Interviewer: What surface of the target does the binder cover?

Designer: A patch of helix, strand and loop on UPF0310 protein LFA_2565, from Pseudomonadota, where arginines lie among aromatic and aliphatic side chains. All structures and binding changes here are computed predictions, not observations.

Interviewer: The target sequence is: MNRNWLAVASAEHVRHGRQLGIMQVCHGQLAPLRRLKSGDYITYYSPTITFRGKDKIQSFTALGRVKYGEPYQVVMTAGFCPYRLDVDWFPTQEASIIPLLNTLELTKGRMNWGYPLRFGLVPLSEHDMRIIAQAMNRSFA

The starting antibody Fv, numbered sequentially along each chain, is: VH: QVQLVQSGAEVKKPGASVKVSCKASGYTFEKHPIHWVRQAPGQGLEWMGYIFPLTELKKYNEKFKGKATMTSDTSASTAYMELSSLRSDDTAVYYCARDEGPTLSFAYWGQGTTVTVSS VL: DIVMTQSPSTLSASVGDRVTITCKASQSIDNDLAWYQQKPGKAPKLLISDASSLQSGVPSRFSGSGSGTEFTLTISSLQPDDFATYFCQQYYDDTLTFGQGTKLEIK

A model of the two together, with the target as the first chain:
């Protein structure tokens, strides 16, 4: 049974990962990636365009499916060797979370709706993933 | 009710390491991060980082990377923080804390673990 | 990191006084601010979250206000139990930071 996940990163990071067909979470950690299985669905939420920027976008910025394989490490610099997973990113449109806040189980009824979005990688219900996908112009089959 | 109970005080020599435990009860352990906060004698509070047991995702305050290692054991409802290469300025009270859920404000605190590093 | 600056560092007051402690953030943190009370040898106690939301069981003489970069904690009529150190904390940023503390002493 495929599971649904939400990851969090800046839009520029997500857009770069989409070009490469990969994902990373929370500065390249391994342990969270081990929770993902081949065939799981993944969406990215981006609070900002740039990393640590003030340029709010508050949007879902990618939607895809985890490909076969285990997390693997790459060397980007001597001090930065992040873990990655390969992802089949779907052609989608970025979609603001704001109109969805009262519909998503993740956020509805919360004064502090950003709270669950701070933890880098969280599970999503099937309900929420379908709503996000629809907002991004992708239907699940 | 939510309760966090920490391991007892430790006295260590410089260069040693120490592992502090934080046993949680009264809630679903994996659904909330456990944070660590230190307070040196007569000083304020410093946030050290958190571990989210559900995904084992960790976030460290950059100041404590390489010094602190956070882990968790969901089957024991326990979070751990290990301090390595202890120095005298690591002498402090170390708290575990849990946020209140809707905010990252800390409604629940352990009683604190005093770590004393002396030659 | 977002620097949280409290003032004053030490405050002397008498029972019955109205006291105000301020906390200034180095950038806007919206209302993502908490206030804590800490007594010697004890863990901090959460008083207020979201700048103004009083925690259950906290006396109504405590109140919080502000948004953006400037925040205040007010105790309307000081009681003997209120002599403690008070901390603000922001949770807007991924790196959480505390103010340096305000020690409230009996005059």
């Amino acid at each position: 049974m495929n599971r649904n996940w939400l990851a969090v990163a800046s839009a520029e990071h997500v857009r770069h990962g989409r070009q490469l067909g990969i994902m990373q979470v929370c500065h390249g950690q391994l342990a969270p990636l081990r929770r993902l299985k081949s065939g799981d669905y993944i969406t990215y939420y981006s609070p900002t365009i740039t990393f640590r920027g003030k340029d709010k976008i508050q949007s879902f910025t990618a939607l895809g499916r985890v490909k076969y394989g285990e997390p693997y490490q790459v060397v980007m610099t001597a001090g930065f060797c992040p873990y990655r997973l390969d992802v089949d990113w779907f052609p989608t449109q970025e979609a603001s979370i704001i109109p969805l806040l009262n519909t998503l189980e993740l956020t509805k009824g919360r004064m502090n709706w950003g709270y669950p979005l701070r933890f880098g990688l969280v599970p999503l219900s099937e309900h929420d993933m379908r709503i996000i996908a629809q907002a991004m112009n992708r239907s699940f089959a | 009710q939510v309760q966090l109970v920490q391991s007892g005080a430790e006295v260590k020599k410089p260069g040693a390491s120490v592992k502090v435990s934080c046993k949680a009860s009264g809630y679903t352990f994996e659904k909330h991060p456990i944070h660590w906060v230190r307070q040196a004698p007569g000083q304020g509070l410093e946030w050290m980082g958190y571990i989210f047991p559900l995904t084992e995702l960790k976030k460290y305050n950059e100041k404590f990377k390489g010094k602190a290692t956070m882990t968790s054991d969901t089957s024991a409802s326990t979070a751990y923080m290990e301090l390595s290469s202890l120095r005298s300025d690591d002498t402090a009270v170390y708290y575990c804390a849990r946020d209140e859920g809707p905010t990252l404000s800390f409604a629940y605190w352990g009683q604190g673990t005093t770590v004393t590093v002396s030659s | 990191d977002i620097v949280m600056t409290q003032s004053p560092s030490t405050l002397s007051a008498s029972v019955g006084d109205r006291v105000t402690i301020t906390c200034k953030a180095s950038q806007s943190i919206d209302n993502d601010l908490a206030w804590y009370q800490q007594k010697p040898g004890k863990a901090p106690k959460l008083l207020i979250s979201d700048a103004s939301s009083l925690q259950s069981g906290v006396p109504s003489r405590f109140s919080g206000s502000g948004s953006g970069t400037e925040f205040t904690l007010t105790i309307s009529s000081l009681q003997p139990d209120d002599f403690a150190t008070y901390f603000c904390q922001q949770y807007y940023d991924d790196t959480l930071t505390f103010g340096q503390g305000t020690k409230l002493e009996i005059k």

Would skipping heavy-chain Lys31→Asp with light-chain Tyr91→Glu mean missing a better binder?

Designer: No, predicted binding declines. The edits make CDR-H1 and CDR-L3 more negative, but neither this design nor the start has a reliable pose, so contacts cannot explain why.

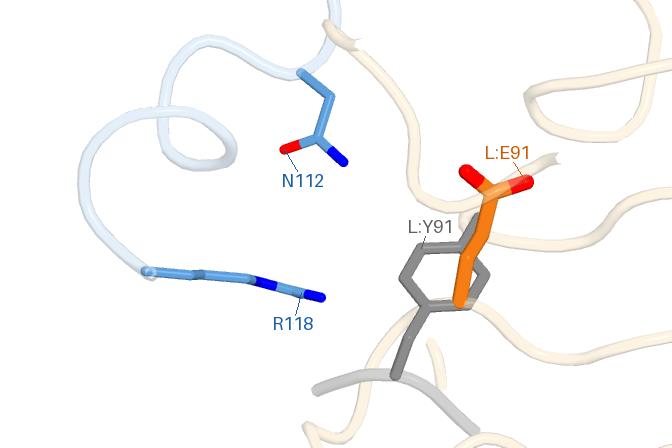
Light-chain Tyr91→Glu with target Asn112 and Arg118, the old side chain gray, the new orange and target residues blue. These views use one predicted model apiece and draw its polar contacts as dashes; the text goes by what most predictions agree on, which may be fewer bonds.

Interviewer: How do heavy-chain Thr55→Ile and Leu57→Lys affect complex formation?

Designer: It is predicted to be disfavored relative to the start. CDR-H2 loses a hydroxyl and trades a hydrophobic side chain for a charged one. With the binder's placement uncertain, either could be responsible.

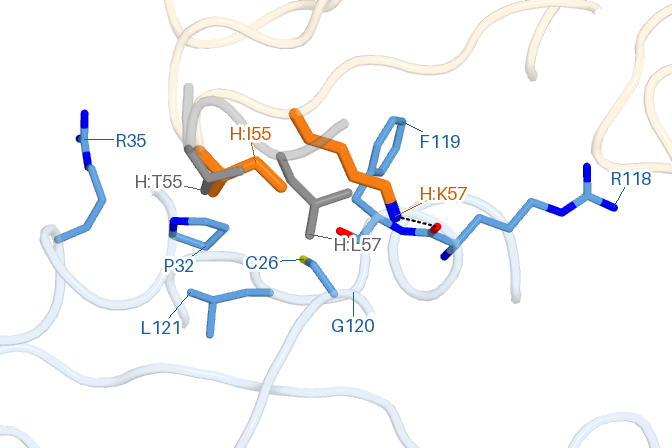
Heavy-chain Thr55→Ile and Leu57→Lys with target Cys26, Pro32, Phe119 and Leu121.

Interviewer: What happens to binding with heavy-chain Leu54→Thr?

Designer: It likely goes down, so the start remains the best design so far. Threonine offers less hydrophobic surface in CDR-H2, though there is no dependable structure to confirm that explanation.

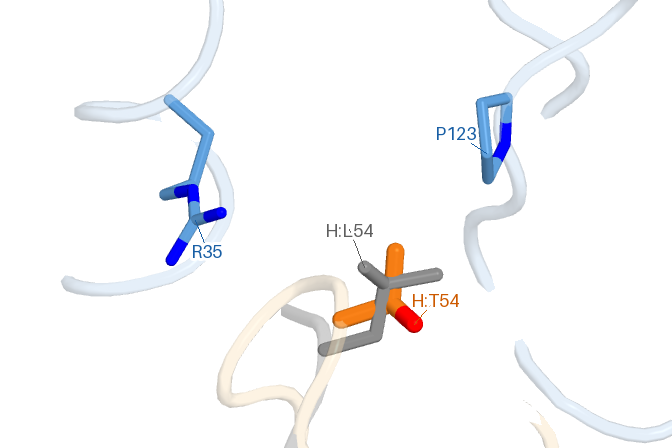
Heavy-chain Leu54→Thr with target Arg35 and Pro123.

Interviewer: So if I introduce heavy-chain Pro102→Ser, does binding go down?

Designer: No, predicted binding rises sharply, making this the best design so far. The binder now has a well-defined pose, with this CDR-H3 serine just grazing target Arg110, Asn112 and Tyr115. Such light contact suggests that the benefit comes from removing proline, which restricts the backbone and lacks an amide hydrogen.

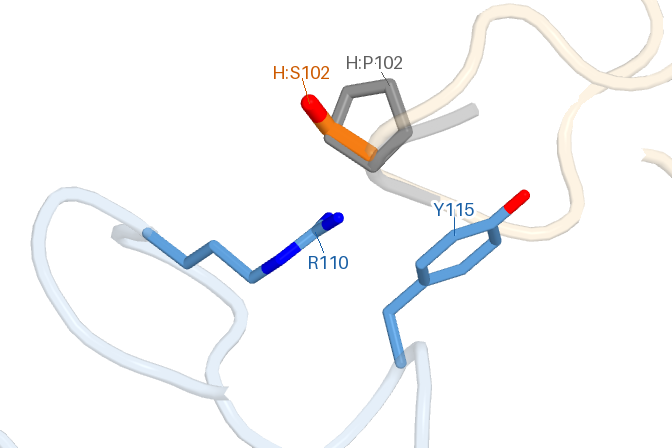
Heavy-chain Pro102→Ser with target Arg110 and Tyr115.

Interviewer: Could adding heavy-chain Leu57→Trp and Asp99→Leu give a tighter hold?

Designer: No, a much looser hold is predicted, with no reliable pose. Beforehand, heavy-chain Leu57 rests against target Cys26, Pro32, Phe119 and Gly120, while Asp99 in CDR-H3 hydrogen-bonds to target Tyr115. Tryptophan may be too bulky, and leucine's side chain cannot make that bond.

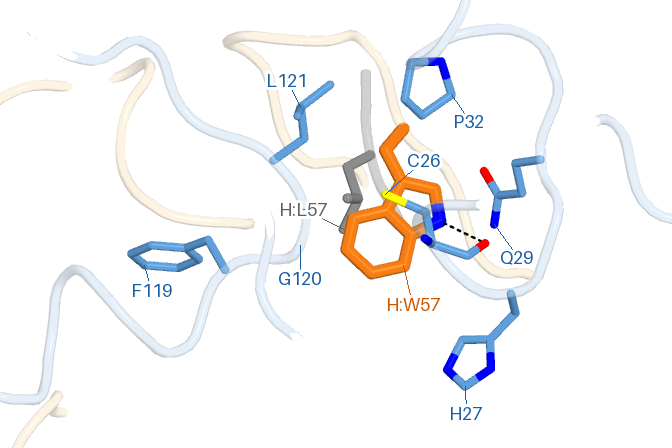
Heavy-chain Leu57→Trp with target Cys26, Pro32, Phe119 and Gly120.

Interviewer: Is it true that heavy-chain Thr55→Tyr and Gly101→Leu would leave binding unaffected?

Designer: No, modelled binding drops steeply, and the pose becomes uncertain. Heavy-chain Thr55 lies against target Leu121, and Gly101 in CDR-H3 brushes target Arg110 and Tyr115. Either larger replacement could crowd the interface.

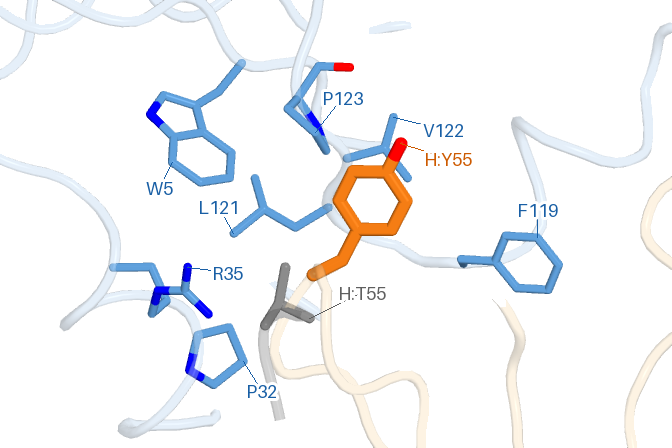
Heavy-chain Thr55→Tyr, overlaid on the earlier pose, with target Arg35, Phe119 and Leu121.

Interviewer: Would I miss a better binder by leaving out heavy-chain Phe52→Thr with Ser102→Lys?

Designer: No, expected binding is far weaker, and the binder has no clear placement. Threonine removes the CDR-H2 ring that meets target Phe119, while lysine could bring positive charge near target Arg110. The two effects cannot be separated.

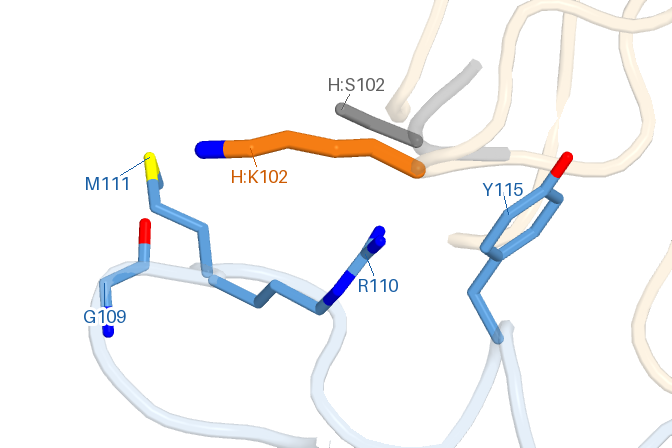
Heavy-chain Ser102→Lys, overlaid on the earlier pose, with target Arg110 and Tyr115.

Interviewer: Predict the effect of heavy-chain Lys58→Ile and Gly101→Asp on complex formation.

Designer: It is predicted to be favored, and both edits carry forward. CDR-H2 position 58 keeps its backbone hydrogen bond to target Gln29, and the aspartate gains a backbone hydrogen bond to target Arg110. Heavy-chain Glu56 also gains a salt bridge with target Arg35, although heavy-chain Leu57 loses contact with target Phe119. Both edits lower the binder's net charge, which may suit this arginine-rich surface.

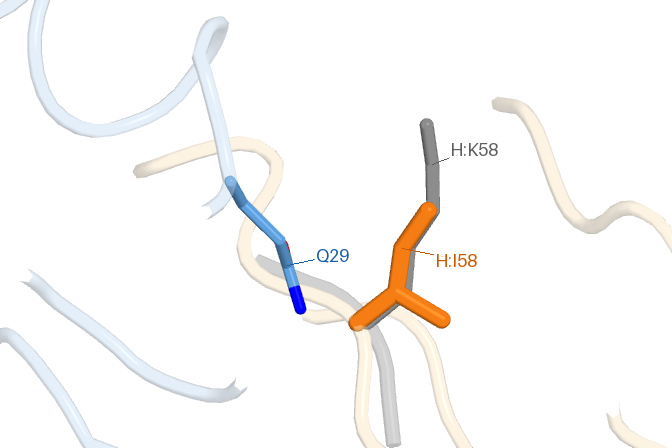
Heavy-chain Lys58→Ile with target Gln29.

Interviewer: What happens to binding with heavy-chain Tyr50→Phe and Glu100→Thr?

Designer: It likely goes up, and this becomes the best design so far. In CDR-H2, phenylalanine gives up tyrosine's hydrogen bond to the target Arg118 backbone but stays against target Phe119. In CDR-H3, threonine makes a backbone hydrogen bond to target Tyr115, where glutamate has no lasting contact. Elsewhere, heavy-chain Thr55 gains a hydrogen bond to the target Leu121 backbone, and heavy-chain Leu104 leaves target Phe119. The new bonds may outweigh the losses.

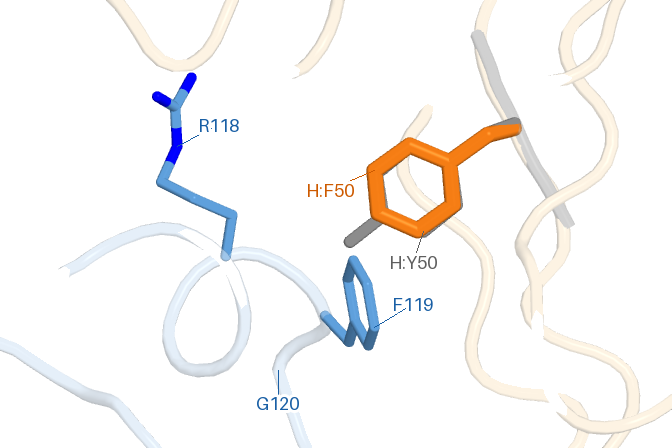
Heavy-chain Tyr50→Phe with target Arg118, Phe119 and Gly120.

Interviewer: If I introduce heavy-chain Thr55→Ala and light-chain Asp32→Ser, does binding go down?

Designer: Yes, it is predicted to drop greatly, leaving no trustworthy pose. Alanine lacks the hydroxyl and some of the bulk that threonine presents to target Leu121. The CDR-L1 aspartate only skims target Asn112, so I suspect the heavy-chain edit, though it is not isolated.

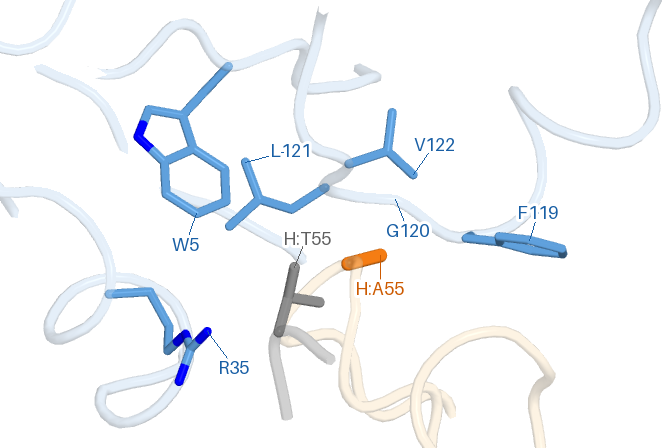
Heavy-chain Thr55→Ala, overlaid on the earlier pose, with target Gly120, Leu121 and Val122.

Interviewer: Could heavy-chain Leu54→Asp tighten the hold?

Designer: No, the computed hold is far looser. Aspartate keeps the backbone hydrogen bond to target Arg35 and adds a salt bridge there, but loses leucine's packing against target Pro123. Heavy-chain Phe52 also leaves target Val122, while target Leu121 loses its hydrogen bond from heavy-chain Thr55 and its contact with heavy-chain Leu57. One charge pair apparently cannot repay loosening CDR-H2 from this strand.

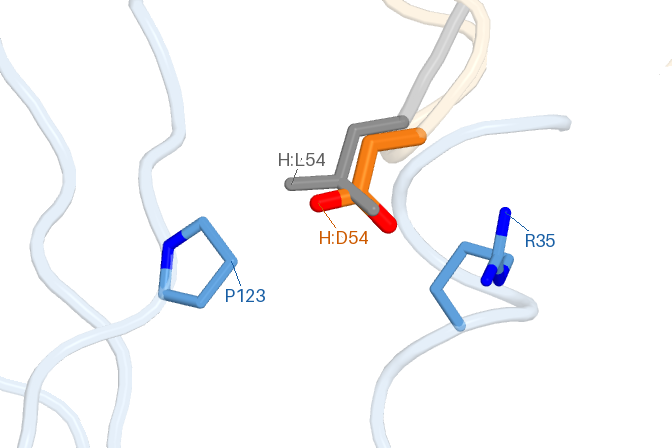
Heavy-chain Leu54→Asp with target Arg35 and Pro123.

Interviewer: Would heavy-chain Glu56→Met leave binding unaffected?

Designer: Yes, it is essentially unaffected in the prediction, so glutamate stays. Both side chains lie against target Ala31, though heavy-chain Leu57 loses contact with target Val25. Charge seems dispensable at this CDR-H2 position.

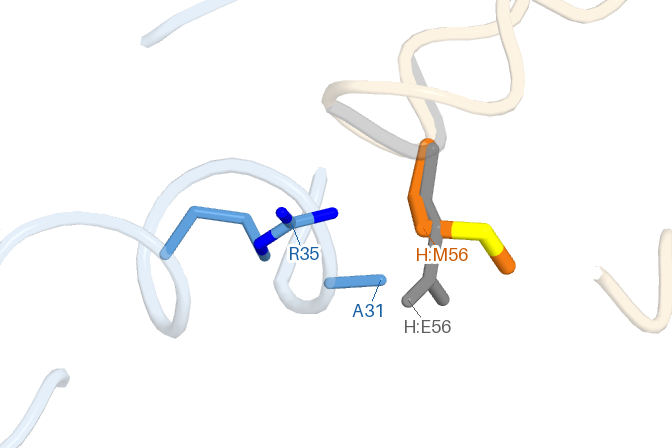
Heavy-chain Glu56→Met with target Ala31 and Arg35.

Interviewer: Is the design with heavy-chain His32→Phe and Thr55→Phe one to keep or drop?

Designer: Drop it; predicted binding declines sharply. In CDR-H1, position 32 goes from grazing target Tyr115 to grazing Arg110 as well. Heavy-chain Phe55 trades threonine's grip on target Leu121 for a backbone hydrogen bond to target Arg35 and packing against target Leu106, Pro116, Phe119, Val122 and Pro123. The binder shifts, gaining polar contacts but separating heavy-chain Pro33, Phe52 and Leu54 from target Phe119, Val122 and Pro123, respectively. The ring may fit only by displacing its neighbors.

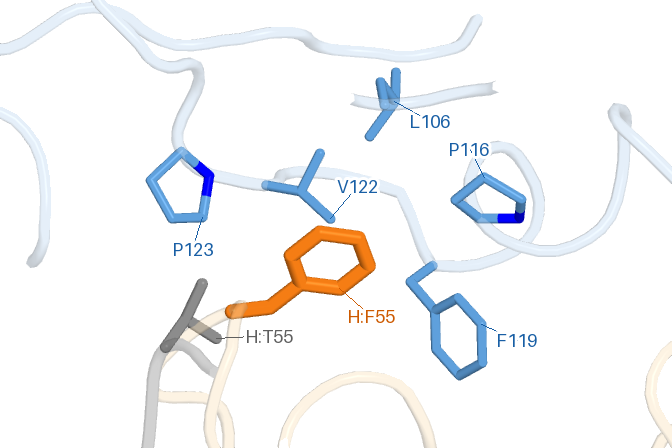
Heavy-chain Thr55→Phe, with the earlier binder overlaid on the new pose, beside target Leu106, Pro116, Phe119, Val122 and Pro123.

Interviewer: What do you predict for complex formation with light-chain Asp94→Tyr?

Designer: It is predicted to stay about the same, so aspartate remains. This CDR-L3 position exchanges a salt bridge with target Arg118 for a hydrogen bond to target His27 and packing against target Phe51 and Arg52, apparently an even trade.

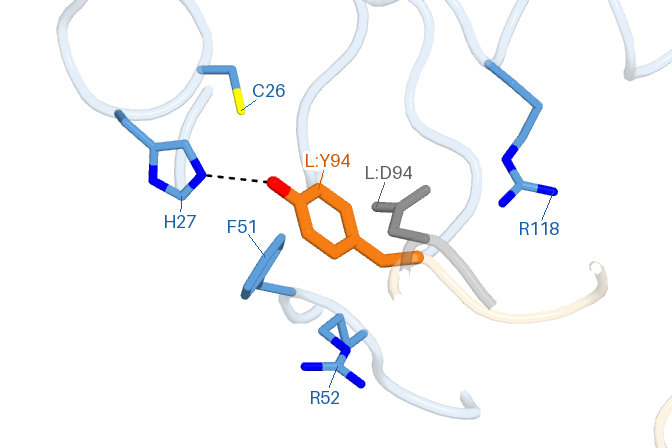
Light-chain Asp94→Tyr with target His27, Phe51, Arg52 and Arg118.

Interviewer: What happens to binding with heavy-chain Pro33→Gln and Asp101→Tyr?

Designer: It likely falls a long way, and the pose becomes unreliable. The CDR-H1 proline sits against target Phe119, and the aspartate has its backbone hydrogen bond to target Arg110. Polar glutamine may spoil that packing, or bulky tyrosine may distort CDR-H3.

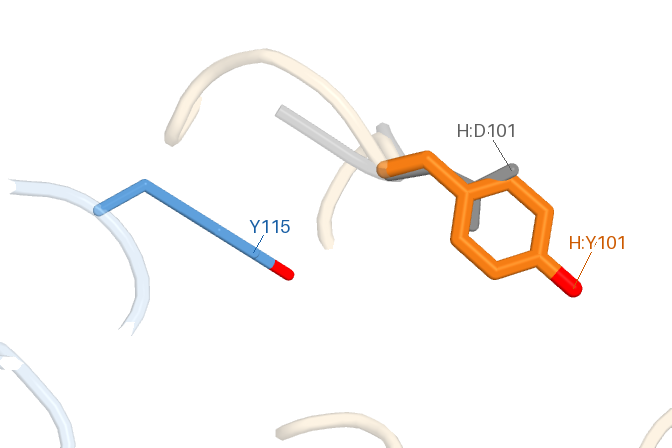
Heavy-chain Asp101→Tyr, overlaid on the earlier pose, with target Tyr115.

Interviewer: Which design is best overall?

Designer: The one carrying heavy-chain Tyr50→Phe, Lys58→Ile, Glu100→Thr, Gly101→Asp and Pro102→Ser. It is predicted to bind far better than the start, with a confidently modelled interface. Its sequence is: VH: QVQLVQSGAEVKKPGASVKVSCKASGYTFEKHPIHWVRQAPGQGLEWMGFIFPLTELIKYNEKFKGKATMTSDTSASTAYMELSSLRSDDTAVYYCARDTDSTLSFAYWGQGTTVTVSS VL: DIVMTQSPSTLSASVGDRVTITCKASQSIDNDLAWYQQKPGKAPKLLISDASSLQSGVPSRFSGSGSGTEFTLTISSLQPDDFATYFCQQYYDDTLTFGQGTKLEIK

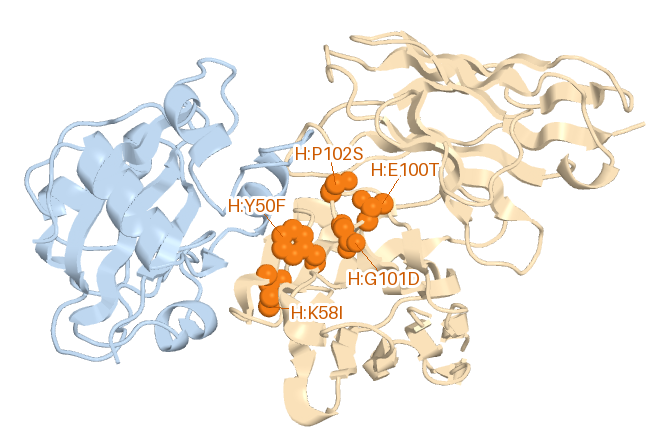
The final complex, target pale blue and binder pale orange, with side chains that differ from the start as orange spheres.

Interviewer: What does this target want from a binder?

Designer: The predictions favor a hydrophobic center, with heavy-chain Pro33, Phe50 and Phe52 around target Phe119, and heavy-chain Leu54 and Leu57 against target Pro123 and Leu121. Heavy-chain position 55 appears to need threonine's small size and hydroxyl, although every replacement comes paired with another edit.

In CDR-H3, they favor serine over proline at 102, with small polar residues at 99 to 101 hydrogen-bonding to target Tyr115 and Arg110. Light-chain Asp1, Asp93 and Asp94 pair with target Arg52 or Arg118. Light-chain position 94 also tolerates tyrosine, as heavy-chain 56 does methionine.

They argue against adding bulky aromatics at heavy-chain 55, 57 or 101, also judged only from paired edits, and against giving up hydrophobic packing at heavy-chain 54, even for a salt bridge.